A glutamine on one of the target's helices lies at the centre of the site, among small alanines, a few larger hydrophobic side chains and several acidic residues. The target is a DUF1871 domain-containing protein from Lottiidibacillus patelloidae, possibly represented here by just one domain, and the binder is a nanobody of 117 residues. All structures and binding effects described here are predicted by computation, and none has been measured.

Target sequence: MTIKWREERMRQLNEKILKIIHEWDPYRTEQFSNDAEAADVIQLVHSGLNIEKLSVEIKKVYDHSFEGDLPLSKCRNLAEKVHELFMNSSC

Starting nanobody sequence: EVQLVESGGGLVQPGGSLRLSCAASGGTSSNYAMGWFRQAPGKEREFVAAIQSEYFIIAYADSVKGRFTISADNSKNTAYLQMNSLKPEDTAVYYCAKWLLARDYDWGQGTLVTVSS

Structure prediction before any mutation:
Amino acid sequence: MTIKWREERMRQLNEKILKIIHEWDPYRTEQFSNDAEAADVIQLVHSGLNIEKLSVEIKKVYDHSFEGDLPLSKCRNLAEKVHELFMNSSC
Amino acid sequence: EVQLVESGGGLVQPGGSLRLSCAASGGTSSNYAMGWFRQAPGKEREFVAAIQSEYFIIAYADSVKGRFTISADNSKNTAYLQMNSLKPEDTAVYYCAKWLLARDYDWGQGTLVTVSS
């Protein structure tokens, strides 16, 4: 029970983070979910980066995948939201 | 050298189920995501599902959420995609993938899934 409860709690947290990423993602459409990138961002959130470093890593992921140049401020907006959610979920 | 071997594709009627498997061999790495992309005739390859077992990260394309379930057996270095309630629009070649930071993709050979009456 305890191990399965911890896994389920983690999956619920990750699903909330994914929803935030979906609402933020400028490349997401009905045809293209782009959730390989979202999975990588969720992993970065768990790696313990501060908001500044997380912003930079988010930018790298999306710029590489879409050959773009997202503003760092936009990536920081995502980083702030998901980092706060992650920190508030700690026991 | 990393190799991905997919299996489990085939022909199925609408409403049916299939289970795809992807066994990874070679390479020595952790923190990689594994998952599935698909490509229907005349369309671009699209994401289907991803799993990263260390942090229990699971993601699905909106079009398959609630119908497909991704899982992994880390002792066998294998990912599985359980596909239920299949529709004709799910017809595609399904490619297993292993990646880090949405790059350095390793791709399987693809397995055809056909959903037709």
């Amino acid at each position: 029970m305890t191990i399965k409860w911890r896994e389920e709690r983690m999956r619920q947290l990750n699903e909330k983070i994914l929803k935030i990423i979906h609402e933020w993602d400028p490349y997401r459409t009905e045809q293209f979910s782009n959730d390989a990138e979202a999975a990588d961002v969720i992993q970065l959130v768990h790696s313990g980066l501060n908001i500044e470093k997380l912003s930079v890593e988010i930018k790298k992921v999306y710029d590489h995948s879409f050959e773009g140049d997202l503003p760092l401020s936009k990536c920081r907006n995502l980083a702030e939201k998901v980092h706060e959610l992650f920190m508030n979920s700690s026991c | 050298e990393v190799q991905l071997v997919e299996s489990g594709g085939g022909l199925v009627q609408p409403g049916g189920s299939l289970r795809l498997s992807c066994a990874a061999s070679g390479g020595t790495s952790s923190n990689y995501a594994m998952g599935w992309f698909r490509q229907a005739p005349g369309k671009e390859r699209e994401f289907v599902a991803a799993i990263q077992s260390e942090y229990f990260i699971i993601a699905y394309a909106d079009s398959v959420k609630g119908r497909f379930t991704i899982s992994a057996d880390n002792s066998k270095n294998t990912a599985y995609l359980q596909m239920n309630s299949l529709k004709p629009e799910d017809t595609a070649v399904y490619y297993c993938a292993k990646w880090l930071l949405a790059r350095d993709y390793d791709w399987g050979q693809g397995t055809l899934v056909t959903v037709s009456s």

Residues are numbered sequentially along each chain, without an antibody numbering scheme. The central glutamine is the target's Gln43, which the starting binder meets with Asn31 in CDR1 and with Gln52, Tyr55 and Ile57 in CDR2. The binder's CDR3 lies along the target's Ala36, Glu37, Asp40, Leu44 and His64, while its framework reaches the target's Arg28, Phe32, Asp35 and Ala36. Each round mutates the running best, initially this starting design, and is judged against it.

The first round changes the binder's Ile57 to Leu in CDR2 and Arg103 to Gln in CDR3. The predicted consequence is greatly weakened binding. Ile57 originally rests against the target's Ala39, Ile42 and Gln43, and Arg103 against its His64, but the variant cannot be placed reliably on the target. Either the relocated branch of leucine or the lost positive charge could be responsible, and neither mutation is kept.

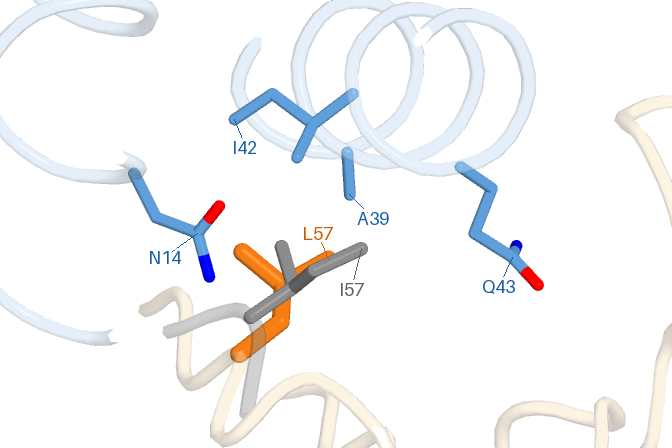
Ile57 to Leu, with the old side chain in gray, the new one in orange and the target's Asn14, Ala39, Ile42 and Gln43 in blue. Dashes in these pictures mark polar contacts in a single prediction; the text goes by what most predictions agree on, which may be fewer bonds.

Ser53 to Trp, in CDR2, makes no appreciable difference to predicted binding. Neither side chain touches the target consistently, so the large ring supplies no new interface. The pose does shift, costing the binder's Asp62 its salt bridge to the target's Arg28, among other contacts, and these losses appear to be tolerated. Serine stays.

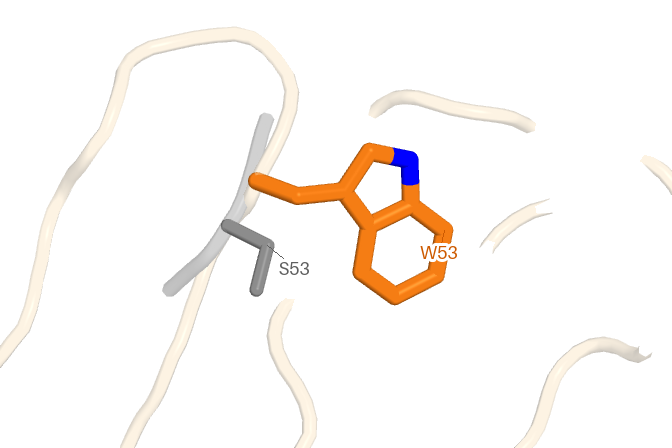
Ser53 to Trp, with no target residue near enough to be drawn.

The variant combining Ile57 to Trp with Ala102 to Lys is predicted to be a much weaker binder than the running best. No dependable pose emerges. Tryptophan may be too bulky for the space beside the target's Ala39 and Ile42, or lysine may disturb CDR3 where Ala102 touches the target's Glu37 and makes backbone hydrogen bonds to its Asp40 and Ser65. The effects cannot be separated, and the pair is discarded.

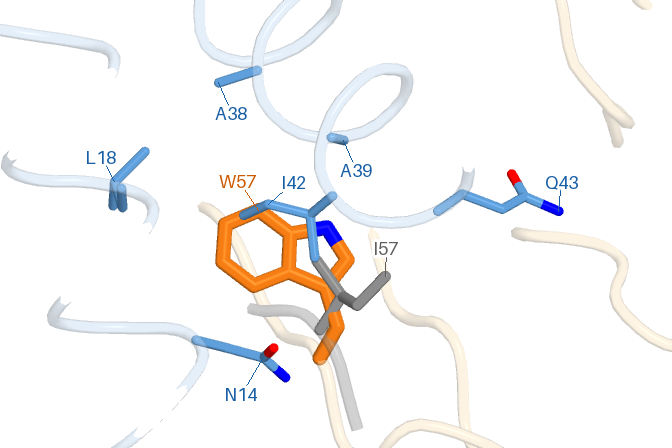
Ile57 to Trp among the target's Leu18, Ala38, Ala39, Ile42 and Gln43.

For Leu101 to Val, in CDR3, the computed consequence is strengthened binding. Leucine lies against the target's Asp40 and Leu44, whereas the shorter valine only grazes Asp40 and His64. Elsewhere, the binder's Asp104 gains a hydrogen bond to His64, its Arg103 moves from His64 to the target's Ser65, and its Ala59 meets the target's Asp35. The benefit may therefore come from how the neighbouring residues settle. This variant becomes the running best.

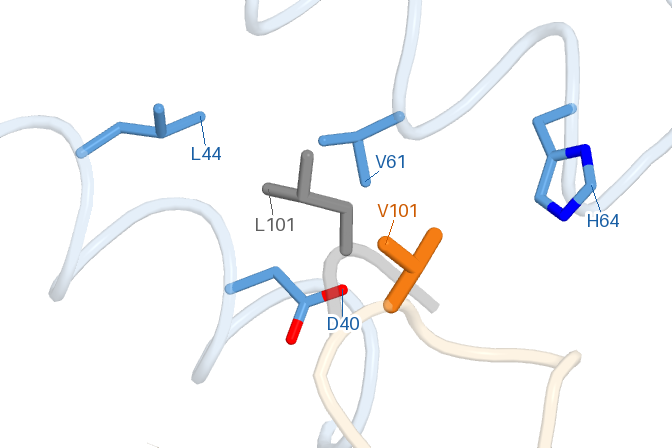
Leu101 to Val beside the target's Asp40, Leu44, Val61 and His64.

Gln52 to Ala together with Ala59 to Pro, both in CDR2, makes predicted binding far weaker. Beforehand, Gln52 brushes the target's Gln43 and Ala59 sits against its Asp35; afterwards, the binder has no trustworthy placement. Alanine removes a polar side chain, while proline restricts the backbone and removes its amide hydrogen. Either could unsettle CDR2, and both are dropped.

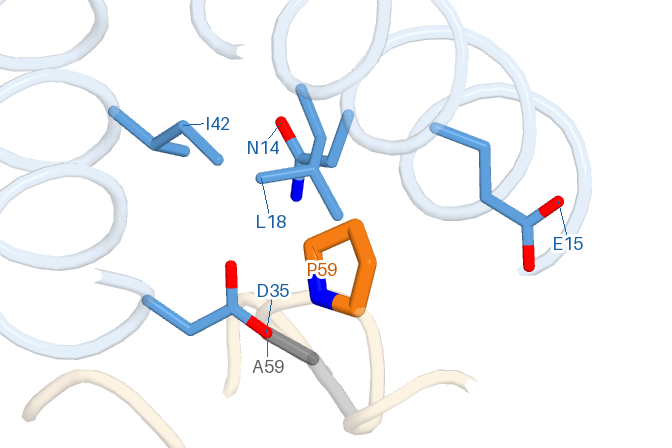
Ala59 to Pro near the target's Leu18, Asp35 and Ile42.

The Tyr105 to Arg variant, set against the running best, is a stronger binder in the model. At this CDR3 position, tyrosine leans on the target's Ala36, while arginine forms a salt bridge with its Asp40, and a positive charge plausibly suits so acidic a stretch. The pose also shifts. The binder's Lys65 pairs with the target's Asp35, and its Asp62 exchanges the salt bridge to Arg28 for a hydrogen bond to the target's Ser33, coming close to the like charge of Asp35. Arg105 is carried forward.

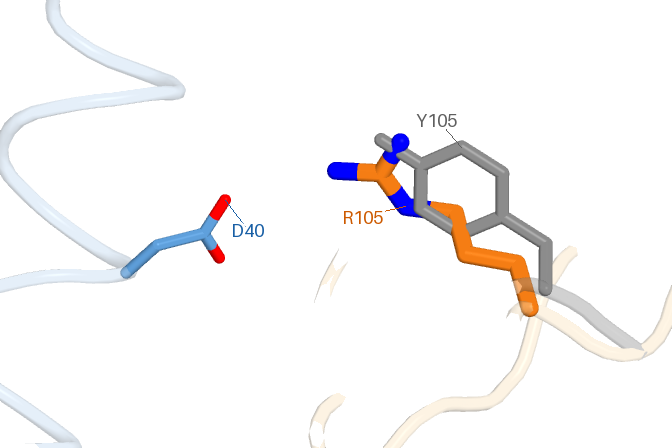
Tyr105 to Arg beside the target's Asp40, with the old binder laid onto the new pose.

The expected consequence of Gln52 to Ile is severely weakened binding. The binder's glutamine lies against the target's Gln43, and with isoleucine the complex no longer takes a reliable form. A branched hydrocarbon cannot answer the hydrogen-bonding groups of the target's amide, which may explain the loss. Gln52 is retained.

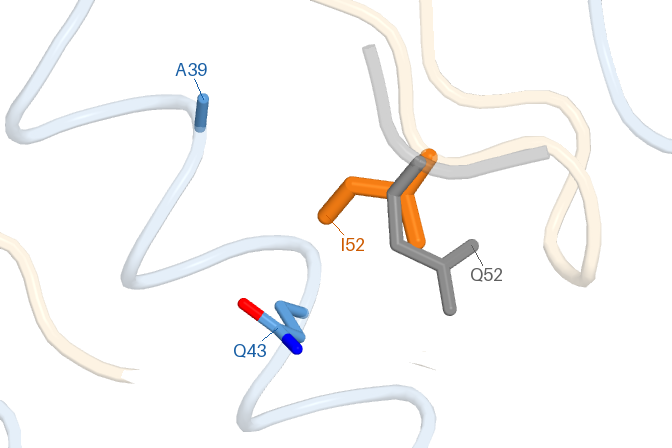
Gln52 to Ile near the target's Ala39 and Gln43.

Gln52 to Thr also makes computed binding much weaker. Again the contact with the target's Gln43 gives way to an uncertain placement. Threonine is polar, so polarity alone seems insufficient. Like alanine and isoleucine, it lacks an amide at the end of a long, flexible chain, which may be what this position requires. The running best is unchanged.

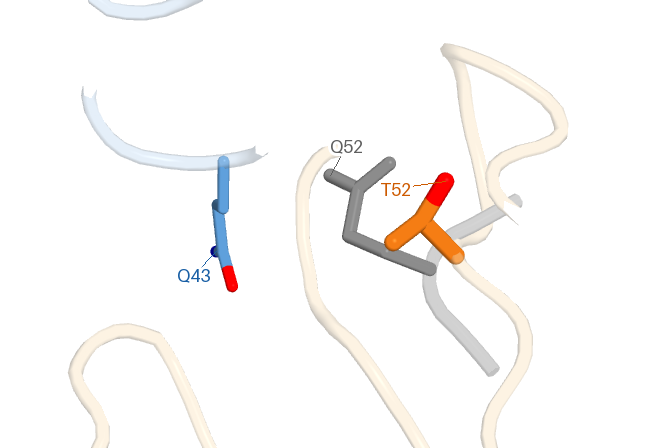
Gln52 to Thr next to the target's Gln43.

The Tyr55 to Phe variant is predicted to bind more weakly than the running best. Both CDR2 rings lie against the target's Gln43 and His46, and both residues hydrogen bond through the backbone to its Asn14. The hydroxyl is the only chemical difference and so appears useful, although the contacts do not show why. Tyrosine stays.

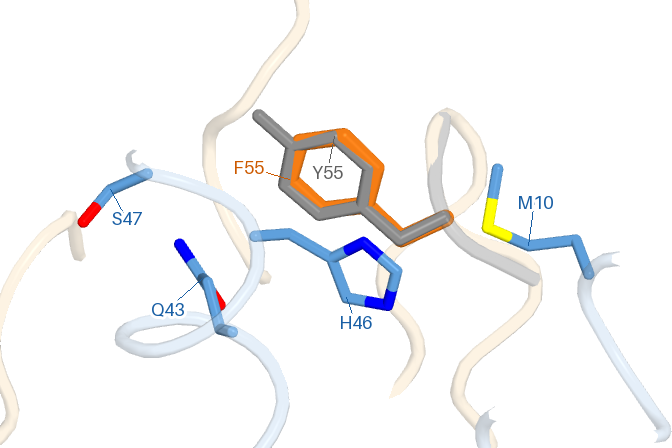
Tyr55 to Phe among the target's Met10, Gln43, His46 and Ser47.

Ala33 to Ile in CDR1, combined with Ala59 to Val in CDR2, has the modelled consequence of strengthened binding. Ala33 scarcely reaches the target's Gln43, whereas isoleucine fits against both Gln43 and Ala39. Val59 keeps the contact with the target's Asp35 and extends to its Leu18 and Ala39. The pose shifts, breaking the salt bridges from the binder's Lys65 to Asp35 and from its Arg103 to the target's Glu57. Added hydrophobic burial probably outweighs these losses, though neither mutation can be credited alone. Both enter the running best.

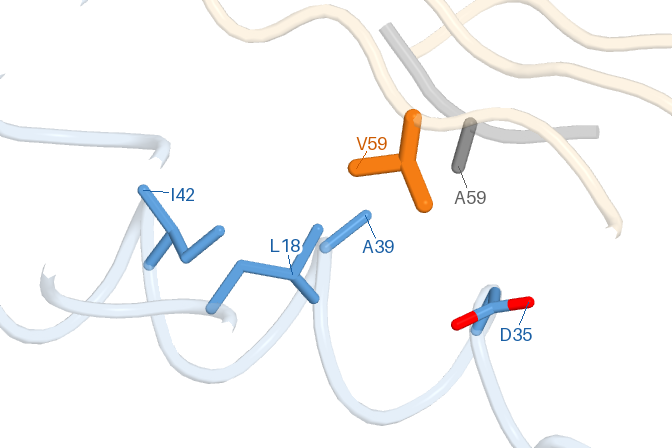
Ala59 to Val beside the target's Leu18, Asp35, Ala39 and Ile42.

Val101 to Leu, which restores the original residue, leaves predicted binding about the same. Valine is only lightly in touch with the target's Asp40, and leucine recovers fuller contact with Asp40 and Leu44 without a clear benefit. The earlier advantage of valine thus seems to depend on the surrounding sequence and pose. Val101 remains.

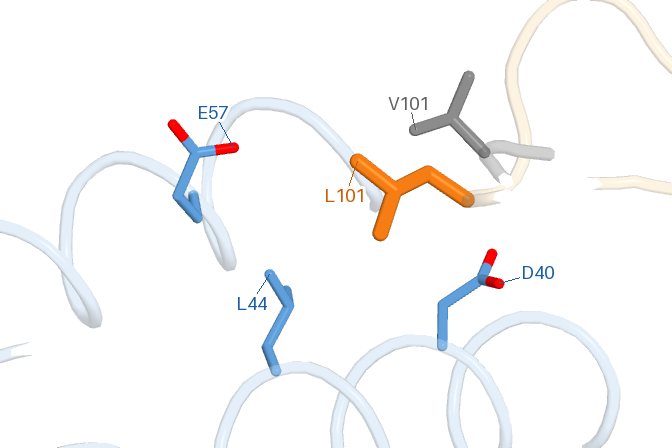
Val101 to Leu near the target's Asp40, Leu44 and Glu57.

The Leu100 to Ile variant is modelled as roughly equivalent to the running best. Either side chain at this CDR3 position merely skims the target's Gln43, so moving the branch probably alters little buried surface. Leucine is kept.

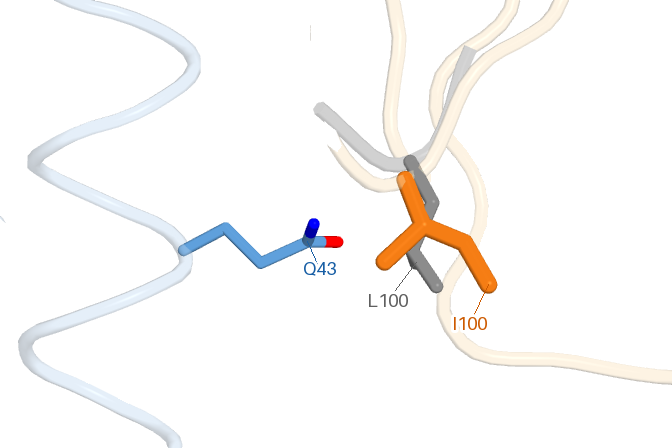
Leu100 to Ile near the target's Gln43.

Val59 to Ile and Ala102 to Gly together have the predicted consequence of stronger binding. Isoleucine preserves the contacts of valine with the target's Leu18, Asp35 and Ala39 and also reaches Ala38. In CDR3, glycine is as marginal to the target's Asp40 as alanine was. Better filling of the hydrophobic patch is a reasonable explanation, but the backbone freedom of glycine may contribute too. The pair is adopted.

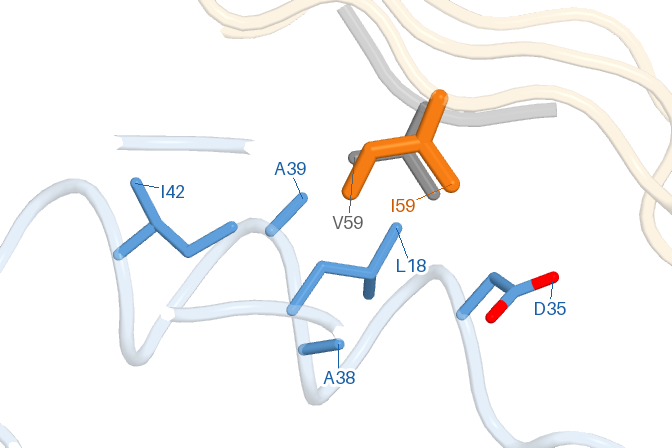
Val59 to Ile among the target's Leu18, Asp35, Ala38, Ala39 and Ile42.

Phe56 to Val, in CDR2, makes little difference to expected binding. The smaller residue still lies against the target's Glu7 and Met10 and keeps the backbone hydrogen bond to its Asn14, while the binder's Ile57 regains contact with the target's Ala39. An aromatic ring appears dispensable here, but with no clear gain Phe56 stays.

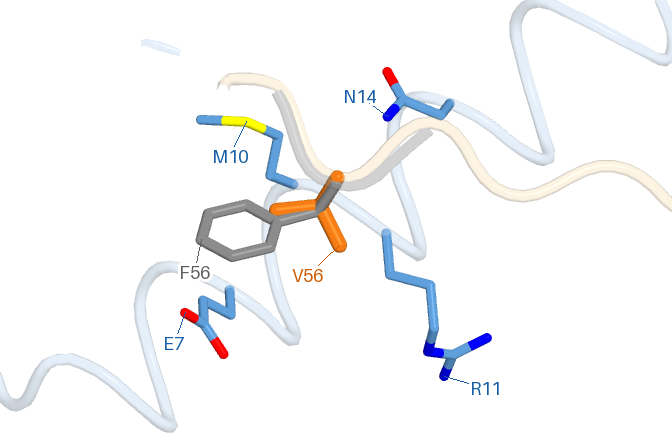
Phe56 to Val beside the target's Glu7, Met10, Arg11 and Asn14.

The Phe56 to Tyr variant is likewise computed to be about as good a binder as the running best. Its contacts with the target's Glu7, Met10 and Asn14 are unchanged. Tolerance of both valine and tyrosine fits a position whose hydrogen bond comes from the backbone and needs no particular side chain. The mutation is not taken up.

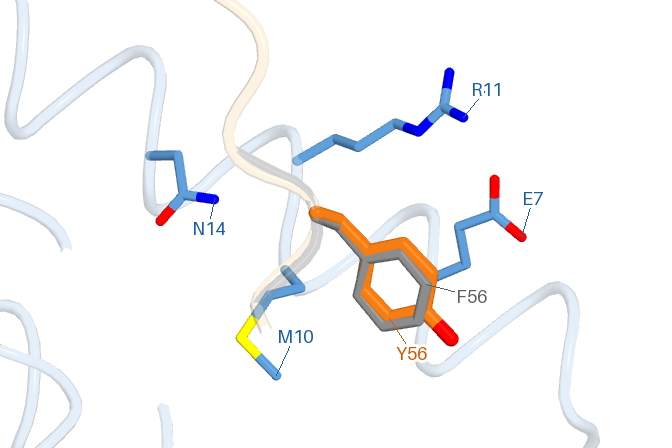
Phe56 to Tyr beside the target's Glu7, Met10, Arg11 and Asn14.

The predicted consequence of Tyr55 to Asn with Ile57 to Thr is greatly weakened binding. Asn55 hardly reaches the target's Gln43 and His46 and loses the backbone hydrogen bond to Asn14, while Thr57 keeps Gln43 but gives up Ile42. The binder's Asn31 and Gln52 also lose their hydrogen bonds to Gln43, and its Ile33 leaves Ala39, although its Ile59 now touches Ile42. The smaller, polar pair seems to loosen the whole arrangement around the central glutamine. It is discarded, with the share of each mutation unknown.

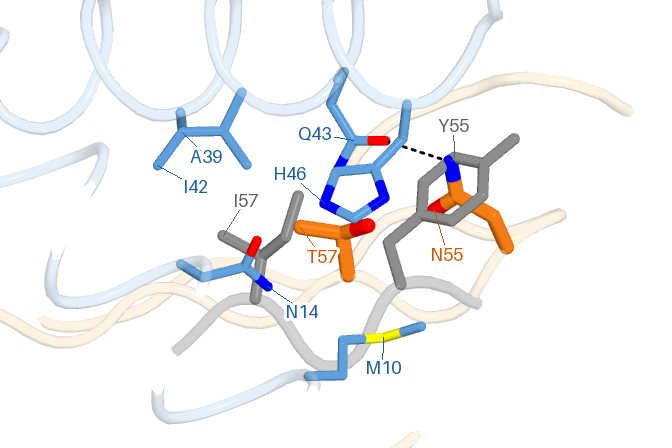
Tyr55 to Asn and Ile57 to Thr among the target's Asn14, Ile42, Gln43 and His46.

Ile57 to Ala on its own makes modelled binding weaker. Isoleucine sits firmly against the target's Ile42 and Gln43, whereas alanine makes only glancing contact with Asn14 and Ile42. A methyl group probably leaves this space underfilled, which suggests that the isoleucine itself contributes to the interface. Ile57 is retained.

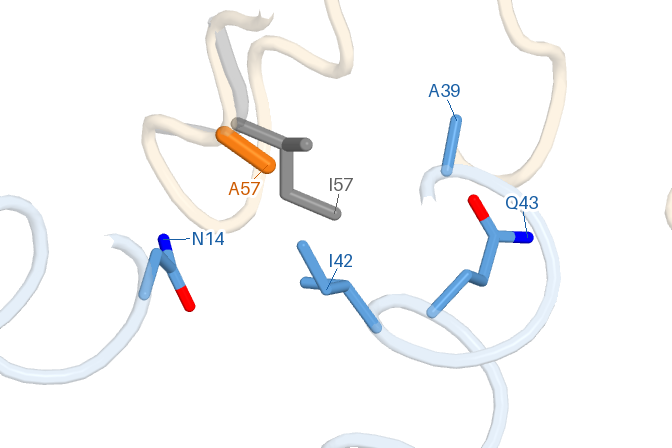
Ile57 to Ala near the target's Asn14, Ala39, Ile42 and Gln43.

The best design overall carries Ala33 to Ile, Ala59 to Ile, Leu101 to Val, Ala102 to Gly and Tyr105 to Arg. It is predicted to bind far more strongly than the starting nanobody, and its interface is modelled with confidence.

Final nanobody sequence: EVQLVESGGGLVQPGGSLRLSCAASGGTSSNYIMGWFRQAPGKEREFVAAIQSEYFIIIYADSVKGRFTISADNSKNTAYLQMNSLKPEDTAVYYCAKWLVGRDRDWGQGTLVTVSS

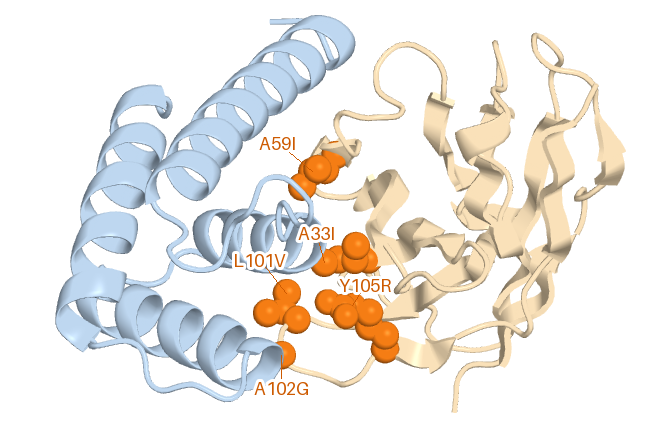
The whole final complex, with the target in pale blue, the binder in pale orange and the side chains that differ from the start as orange spheres.

The predictions favor a binder that surrounds the target's Gln43 and covers the hydrophobic surface beside it. Binder position 52 prefers glutamine, which hydrogen bonds to Gln43, as does the backbone of Asn31. Position 55 prefers tyrosine against Gln43 and His46, and position 57 isoleucine against Ile42. Branched hydrophobic side chains also appear to suit position 33, over the target's Ala39, and position 59, over its Leu18, Ala38 and Ala39, although these gains come only from paired mutations.

Along the acidic stretch, the predictions favor arginine at binder position 105, which pairs first with the target's Asp40 and in the final model with its Glu37. Nearby, the binder's Trp99 hydrogen bonds to Asp40 and its Asp104 to His64. Positions 53, 56 and 100 tolerate the substitutions tried, and position 101 ultimately accepts either valine or leucine. The changes to avoid are replacing Gln52, removing the hydroxyl of Tyr55 and shortening Ile57, and every paired mutation that alters Ile57 is also predicted to weaken binding.